# Designing an antibody against a carrier domain

The carrier domain-containing protein from Pseudomonadota posed a mixed chemical problem: aromatic and aliphatic side chains lay among acidic residues on its helices and loops. An antibody Fv had to cover the hydrophobic patches while satisfying the polar groups between them. All structures and binding effects described here were inferred by computation, not observed.

Target sequence: MDKIRAFIEEQFLVEFDDDDFPEDTNLFKEGVMDSFGYVQLCRFLEREFAITFTEAEMTGNVLVSLSQIRDTVAAKLKQNG

Starting antibody: VH: EVQLLESGGGLVQPGGSLRLSCAASGFTFSYYGLSWVRQAPGKGLELVSDIQGLGILGATYYSDSVKDRFTISRDDSKNTLYLQMNSLRAEDTAVYYCTVILFGYLYYWGQGTLVTVSS VL: DIQLTQSPSSLSASVGDRVTITCRASQSRYKNRRNVVHWYQQKPGKAPKLLIYRDSNLQSGVPSRFSGSGSGTDFTLTISSLQPEDFATYYCQHSFGRYSTFGGGTKVEIK

Predicted structure:
């Protein structure tokens, strides 16, 4: 799970901070992440955690913040469990 | 090979409308954000509007100079980006480029289509 | 609200010269994010093309005589030994969110 934060901070050149850039920040609304960056994030998550996203899951607006991404990955791992 | 081909430019009177199209090929169109960048004759580059892919809600942006007059849209089934331009003004005269966004930078550029707004 | 100021607006140089173009951002950071600058080349009558992304990364197919550097508010594009095909206009771009703007451009002309 720390690997998700590190990937986002490195790929999108941001630093999460409780006051200025909290983990529930909407990365698309703030202009941090574009569609191509989102595809790369999804491929990273699939590879790192051995999970699979459907196109419906990728377009469902459930992966737009670090906190949502962590929750979604945790749910996917539980299903594979 | 990636290709971006703009069309729909031309001469139009102030207050008129035009619709620009950008036909794309050579990449998975739905995965990428796209933008329109314009360049007035002898001037620099100006971001007009952009739109994200994958049906992401709230993912369109307009520069203040075109907000409420221009509408960006995309049809992923046709691999085509659009710009509807209404209430055109002389200062909208420019070459309009279609571009593909990767991590915020503009990776692929079309050849441009000229829009001239003149009485 | 980040503005980019390019300098010079134009310059004259000879083949073989070292050329340096600067791009200055109006602020050093925005919402805990540092400035990131990209560089484009545009020849007359042609579309711009990407040269350098994220300050210093050379785009595929771009000659190694092009390099980028900088941090904070000050960014540079350097051409180590100018070639005839490098006479063009160069633009910097800041691309984060609403602060995606272009510099005013630098025209590199034959001396």
């Amino acid at each position: 799970m720390d690997k998700i934060r590190a990937f986002i901070e490195e790929q999108f050149l941001v630093e999460f901070d409780d006051d200025d850039f909290p983990e529930d920040t909407n990365l698309f609304k703030e202009g941090v992440m574009d569609s191509f960056g989102y595809v790369q994030l999804c491929r990273f998550l699939e590879r790192e955690f051995a999970i699979t996203f459907t196109e419906a899951e990728m377009t469902g607006n459930v992966l737009v913040s670090l906190s949502q991404i962590r929750d979604t990955v945790a749910a996917k791992l539980k299903q594979n469990g | 090979e990636v290709q971006l081909l703009e069309s729909g430019g031309g001469l139009v009177q102030p207050g008129g409308s035009l619709r620009l199209s950008c036909a794309a090929s050579g990449f998975t169109f739905s995965y990428y954000g796209l933008s329109w960048v314009r360049q007035a004759p002898g001037k620099g580059l100006e971001l007009v509007s952009d739109i994200q892919g994958l049906g992401i809600l709230g993912a369109t942006y307009y520069s203040d100079s075109v907000k409420d007059r221009f509408t960006i849209s995309r049809d992923d089934s046709k691999n085509t980006l659009y710009l509807q331009m209404n209430s055109l003004r002389a200062e909208d005269t420019a070459v309009y480029y279609c571009t593909v966004i990767l991590f915020g930078y503009l990776y692929y550029w079309g050849q441009g289509t000229l829009v001239t707004v003149s009485s | 609200d980040i503005q980019l100021t390019q300098s010079p607006s134009s310059l004259s140089a000879s083949v073989g010269d070292r050329v340096t173009i600067t791009c200055r951002a109006s602020q050093s950071r925005y919402k805990n994010r540092r400035n990131v600058v990209h560089w484009y080349q545009q020849k007359p009558g042609k579309a711009p093309k990407l040269l350098i992304y994220r300050d210093s990364n050379l785009q595929s197919g771009v000659p190694s005589r092009f390099s980028g550097s900088g941090s904070g508010t000050d960014f540079t594009l350097t051409i180590s030994s100018l070639q005839p095909e490098d006479f063009a206009t160069y633009y910097c771009q800041h691309s984060f969110g609403r602060y995606s703007t272009f510099g005013g451009g630098t025209k590199v002309e034959i001396k």

Numbering runs sequentially along each chain. Residues marked heavy or light belong to the antibody, and all others to the target. Each trial was compared with the parent sequence, the best design up to that point.

## Trial 1: heavy Y31M + Q52L + L57F

Heavy Tyr31 touched Val39 and made a backbone hydrogen bond with Phe36. Heavy Gln52 lay against Asp34 and hydrogen-bonded twice to Ser35, while heavy Leu57 grazed Asn61. Predicted binding was weaker. The replacements kept those contacts but none of the three hydrogen bonds, a plausible cost since leucine lacks glutamine's amide.

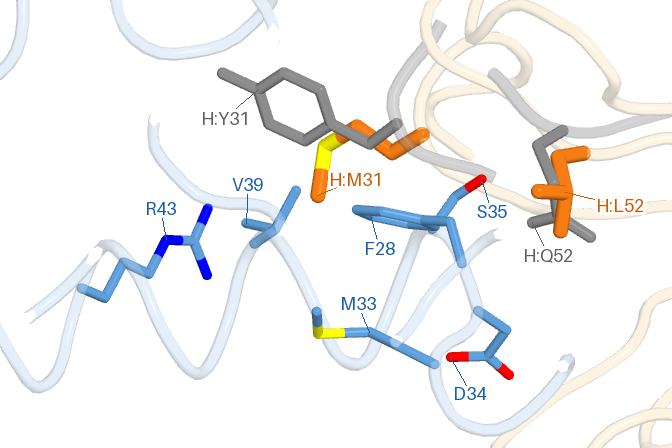
Heavy Y31M + Q52L near Asp34, Ser35 and Val39, with old side chains gray, new ones orange and target residues blue. Dashes in these pictures mark polar contacts in a single prediction; the discussion ignores those that don't recur across predictions.

## Trial 2: heavy L54N + light R54F

Heavy Leu54 rested on Tyr38, and light Arg54 contacted Leu13 and hydrogen-bonded to the Gln11 backbone. The pair was expected to reduce affinity sharply. No reliable pose emerged. Phenylalanine cannot donate arginine's hydrogen bond, but either mutation could have been responsible.

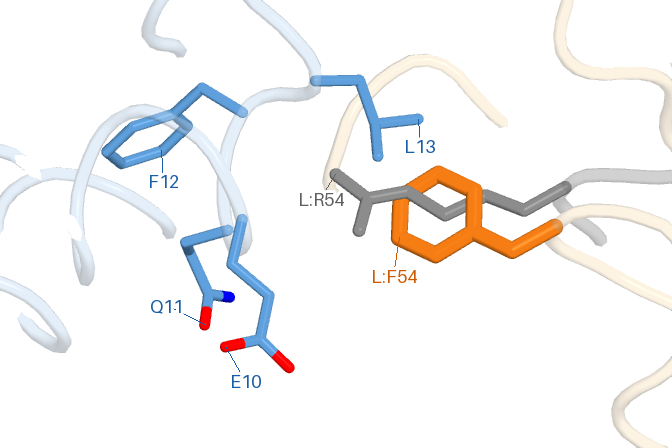
Light R54F beside Gln11, Phe12 and Leu13.

## Trial 3: heavy I101G + F103P + light G97Y

In CDR-H3, heavy Phe103 covered Phe12, Phe36 and Gly37, its backbone bonding to Asp34. Heavy Ile101 brushed Asp34 and Phe36, and light Gly97 brushed Gly31. The combination was computed to be unfavorable. Light Tyr97 reached Asp34, but both new heavy residues lacked steady contact, and heavy Gly104 lost its bond to Asp34. Proline, with neither an aromatic ring nor a backbone NH, was a likely cause.

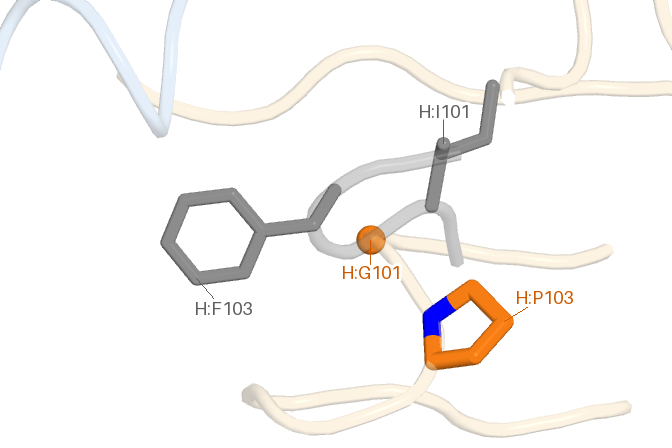
Heavy I101G + F103P, with the old binder laid onto the new pose and no target residue close enough to draw.

## Trial 4: heavy L57G

Heavy Leu57, in CDR-H2, only skimmed Asn61. Removing its side chain left predicted binding about the same. Glycine made no lasting contact, suggesting that the leucine had contributed little.

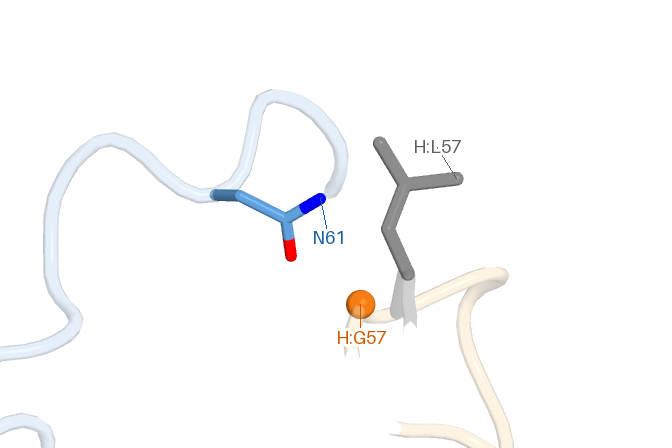
Heavy L57G near Asn61.

## Trial 5: heavy F103I + light R34S + R54Y

Heavy Phe103 sat on Phe12, Phe36 and Gly37, light Arg34 grazed Leu13, and light Arg54 bonded to Gln11. Predicted binding was far weaker, with no dependable pose. Losing both an aromatic contact and the arginine's hydrogen bond may have been too much, although the effects could not be separated.

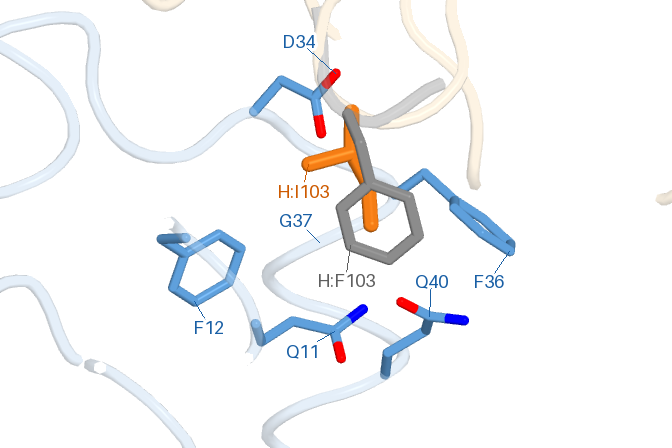
Heavy F103I among Phe12, Phe36 and Gly37.

## Trial 6: heavy G33Y + L54I + light G97Y

Heavy Gly33 and light Gly97 lay just within reach of Ser35 and Gly31, respectively, and heavy Leu54 met Tyr38. These mutations were computed to be strongly unfavorable. The complex could not be modelled confidently; tyrosines in place of glycines may have crowded the interface.

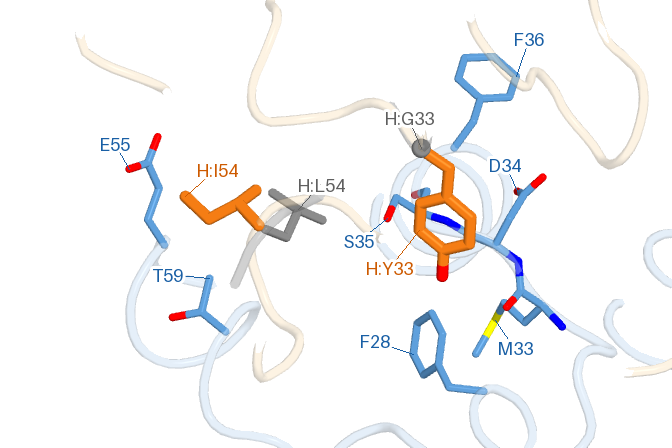
Heavy G33Y + L54I near Ser35 and Phe36, with the variant laid onto the earlier design's pose.

## Trial 7: heavy Y31W

Heavy Tyr31, in CDR-H1, touched Val39 and shared a backbone hydrogen bond with Phe36. The mutation was computed to be roughly neutral. Tryptophan preserved both interactions, and its larger ring found no new partner.

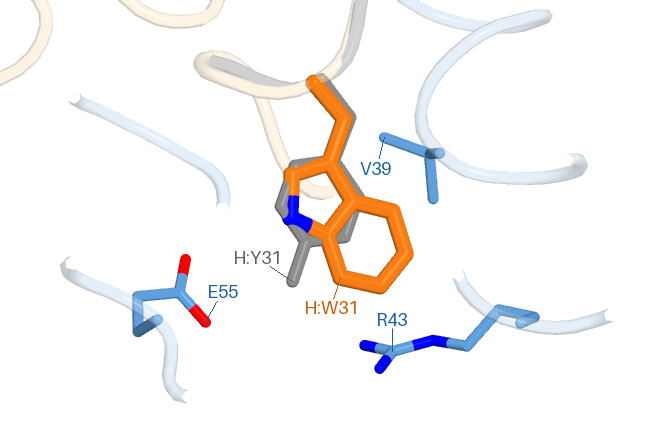
Heavy Y31W near Val39 and Arg43.

## Trial 8: heavy F103Y

Heavy Phe103 lay against Phe12, Phe36 and Gly37, with its backbone bonded to Asp34. Adding a hydroxyl was expected to enhance affinity, and this variant became the parent sequence. Tyrosine kept those interactions and hydrogen-bonded to Gln11, while light Arg98 gained a backbone bond with Gly31. The hydroxyl probably satisfied the polar rim of the patch without sacrificing ring packing.

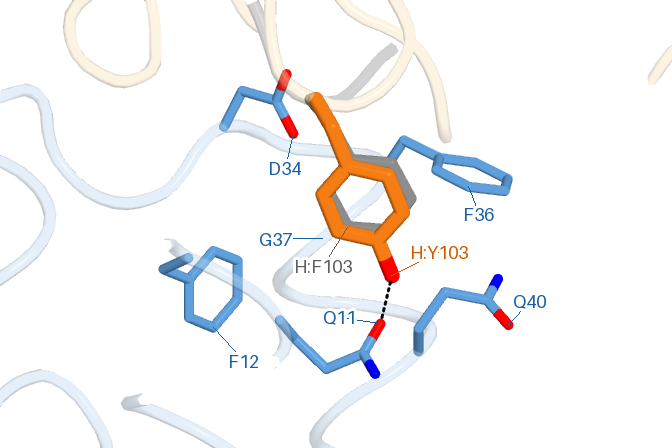
Heavy F103Y among Gln11, Phe12 and Phe36.

## Trial 9: heavy L54K + L102V

Heavy Leu54 contacted Tyr38, and heavy Leu102 contacted Phe36. Predicted binding was stronger, so both mutations were carried forward. Heavy Lys54 formed a salt bridge with Glu55 and touched Thr59, heavy Val102 stayed on Phe36, and heavy Ile56 gained Asp34 and Tyr38. The charge pairing was a likely contributor, though it was not tested alone.

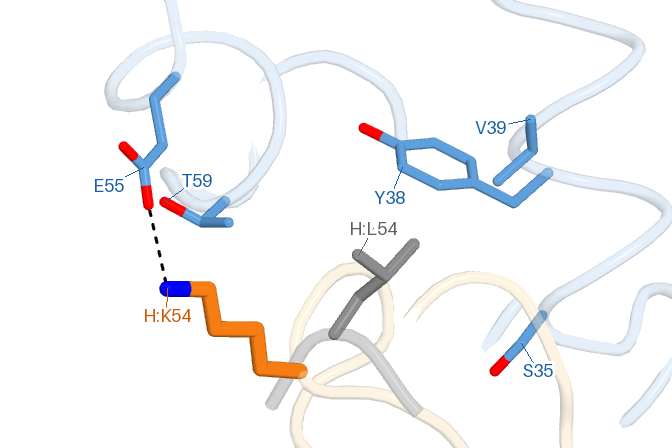
Heavy L54K near Tyr38, Glu55 and Thr59.

## Trial 10: heavy I101R

Heavy Ile101 made only glancing contact with Asp34 and Phe36. Arginine there was expected to reduce affinity. It formed no salt bridge with Asp34, and light Asn32 lost a backbone bond with Glu15. The long, charged side chain may have fitted the loop poorly, but the local contacts did not explain the result.

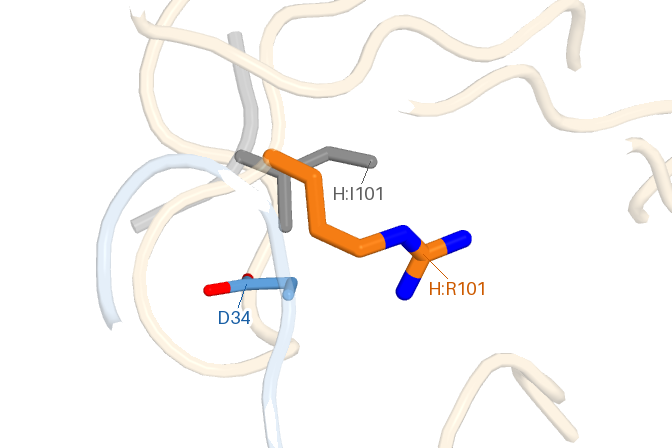
Heavy I101R near Asp34.

## Trial 11: heavy I101P + Y103S + G104V

Heavy Ile101 was marginal to the interface, heavy Tyr103 filled the aromatic patch and bonded to Gln11, and both it and heavy Gly104 made backbone bonds to Asp34. The change was computed to be highly unfavorable. The new residues touched only Phe36, and all those hydrogen bonds disappeared. Ring loss and an altered loop shape probably both mattered.

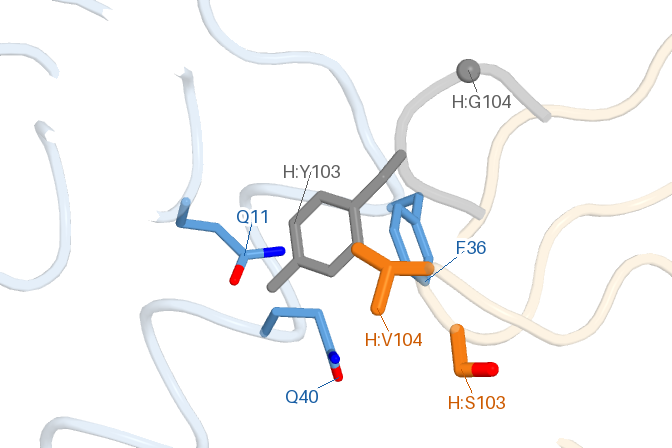
Heavy Y103S + G104V near Gln11 and Phe36, with the old binder laid onto the new pose.

## Trial 12: heavy Y31D + I101T + light R33I

Heavy Tyr31 met Phe36 and Val39, and heavy Ile101 grazed Asp34 and Phe36. Light Arg33 covered Val14 and Val32 and bonded to the Glu30 backbone. Predicted binding hardly changed. Heavy Asp31 gained a salt bridge with Arg43, and light Ile33 kept the valine contacts, but the bonds to Glu30 and from heavy Gly104 to Asp34 vanished. Gains and losses may have cancelled.

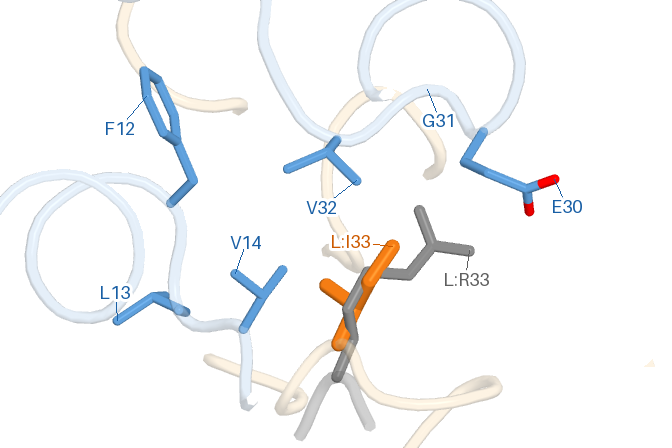
Light R33I near Val14, Glu30 and Val32.

## Trial 13: heavy I56L + G104Y + light Y30R

Heavy Ile56 touched Phe28, Asp34, Ser35 and Tyr38, heavy Gly104 bonded to Asp34, and light Tyr30 had no stable contact. The set was computed to be favorable and gave the new parent sequence. Heavy Leu56 kept the same partners, and light Arg30 brushed Asp20. Heavy Tyr104 spread across Gly31 to Asp34, adding a bond to the Met33 backbone, while heavy Gln52 and Ala59 reached Phe28. Broader coverage may have helped, but no single mutation could be credited.

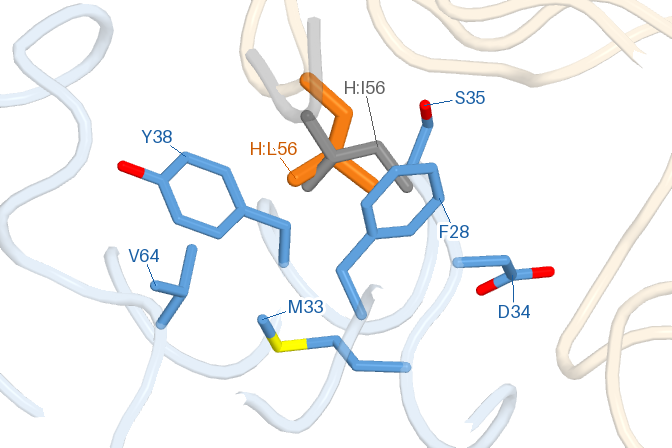
Heavy I56L near Phe28, Asp34, Ser35 and Tyr38.

## Trial 14: heavy Y103I + light V36N

Heavy Tyr103 spanned Gln11, Phe12, Phe36 and Gly37, and light Val36 rested on Leu13. Predicted binding became much weaker. Heavy Ile103 lost Phe12, Gly37 and the Gln11 hydrogen bond, suggesting that a branched side chain could not replace the ring. Light Asn36 still touched Leu13, where its polarity may have added a penalty.

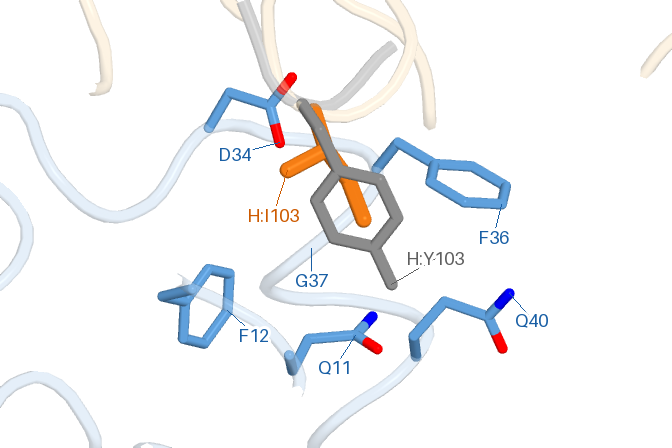
Heavy Y103I among Gln11, Phe12, Phe36 and Gly37.

## Trial 15: heavy L57Q + Y104G

Heavy Leu57 now touched Thr59, and heavy Tyr104 covered Gly31 to Asp34. The pair was expected to leave affinity essentially unchanged. Heavy Gly104 kept only the backbone bond to Asp34, while heavy Gln57 bonded to Asn61 and the Thr59 backbone. Either these new bonds compensated, or the tyrosine mattered less than its contacts suggested.

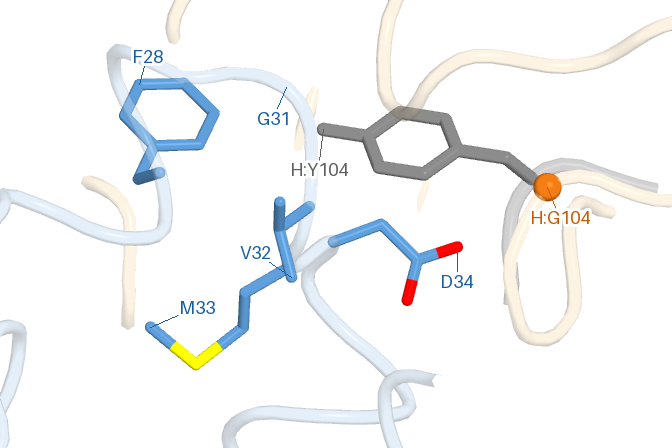
Heavy Y104G beside Gly31, Val32, Met33 and Asp34.

## Trial 16: light R34K

Light Arg34, in CDR-L1, scarcely reached Leu13. The swap was computed to be about neutral. Lysine kept the charge and gained packing and a backbone bond with Leu13, without evident benefit.

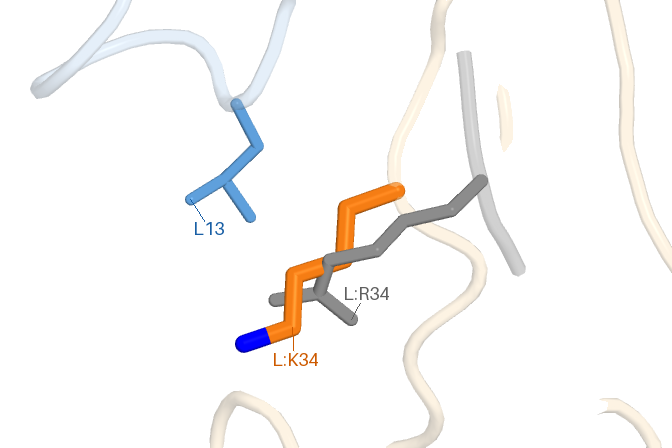
Light R34K beside Leu13.

## Trial 17: heavy I101V

Heavy Ile101 lay at the fringe of Asp34 and Phe36. Predicted binding was similar with valine. The same faint contacts remained, so the extra carbon was apparently dispensable.

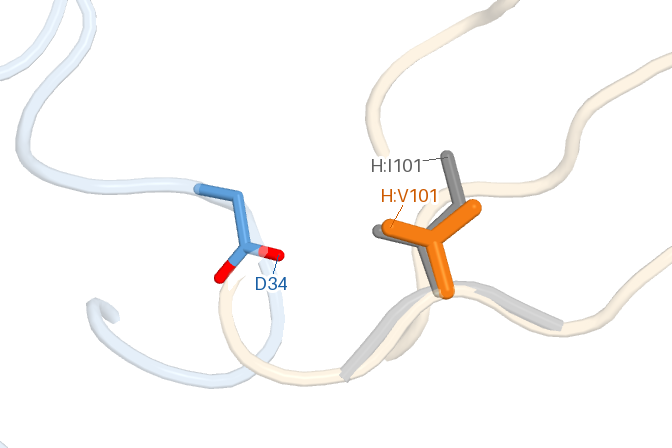
Heavy I101V near Asp34.

## The final design

The best design came from trial 13 and carried heavy L54K + I56L + L102V + F103Y + G104Y + light Y30R. Its predicted binding was far stronger than the starting antibody's, with a confidently modelled interface.

Final antibody: VH: EVQLLESGGGLVQPGGSLRLSCAASGFTFSYYGLSWVRQAPGKGLELVSDIQGKGLLGATYYSDSVKDRFTISRDDSKNTLYLQMNSLRAEDTAVYYCTVIVYYYLYYWGQGTLVTVSS VL: DIQLTQSPSSLSASVGDRVTITCRASQSRRKNRRNVVHWYQQKPGKAPKLLIYRDSNLQSGVPSRFSGSGSGTDFTLTISSLQPEDFATYYCQHSFGRYSTFGGGTKVEIK

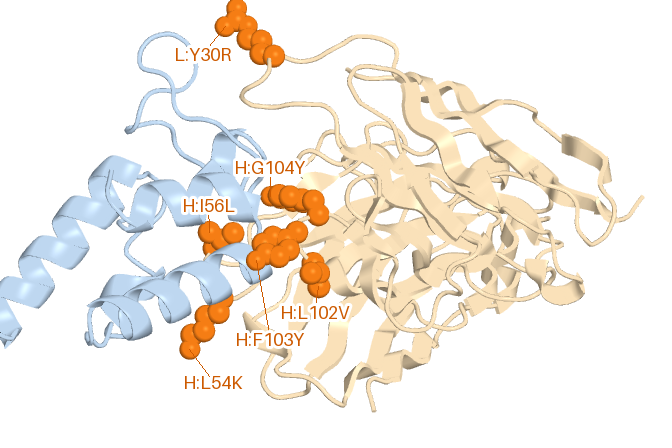
The final complex, with the target pale blue, the binder pale orange and side chains that differ from the start as orange spheres.

## What this target wants

The predictions favored an aromatic ring at heavy 103 over Phe12, Phe36 and Gly37, preferably tyrosine for its bond to Gln11. Around it, the favored designs kept CDR-H3 backbone bonds to Asp34, heavy Gln52 bonded to Ser35, and aliphatic residues at heavy 56, heavy 102 and light 36 against Phe28, Phe36 and Leu13, respectively. They also paired heavy Lys54 with Glu55 and light Arg54 with the Gln11 backbone, although neither was tested alone.

Heavy 31 and 57 appeared tolerant, and heavy 101 accepted valine but not arginine. The predictions argued against nonaromatic residues at heavy 103, aromatics at light 54, leucine at heavy 52, and tyrosine at heavy 33 or light 97, with the caution that each appeared only alongside other mutations.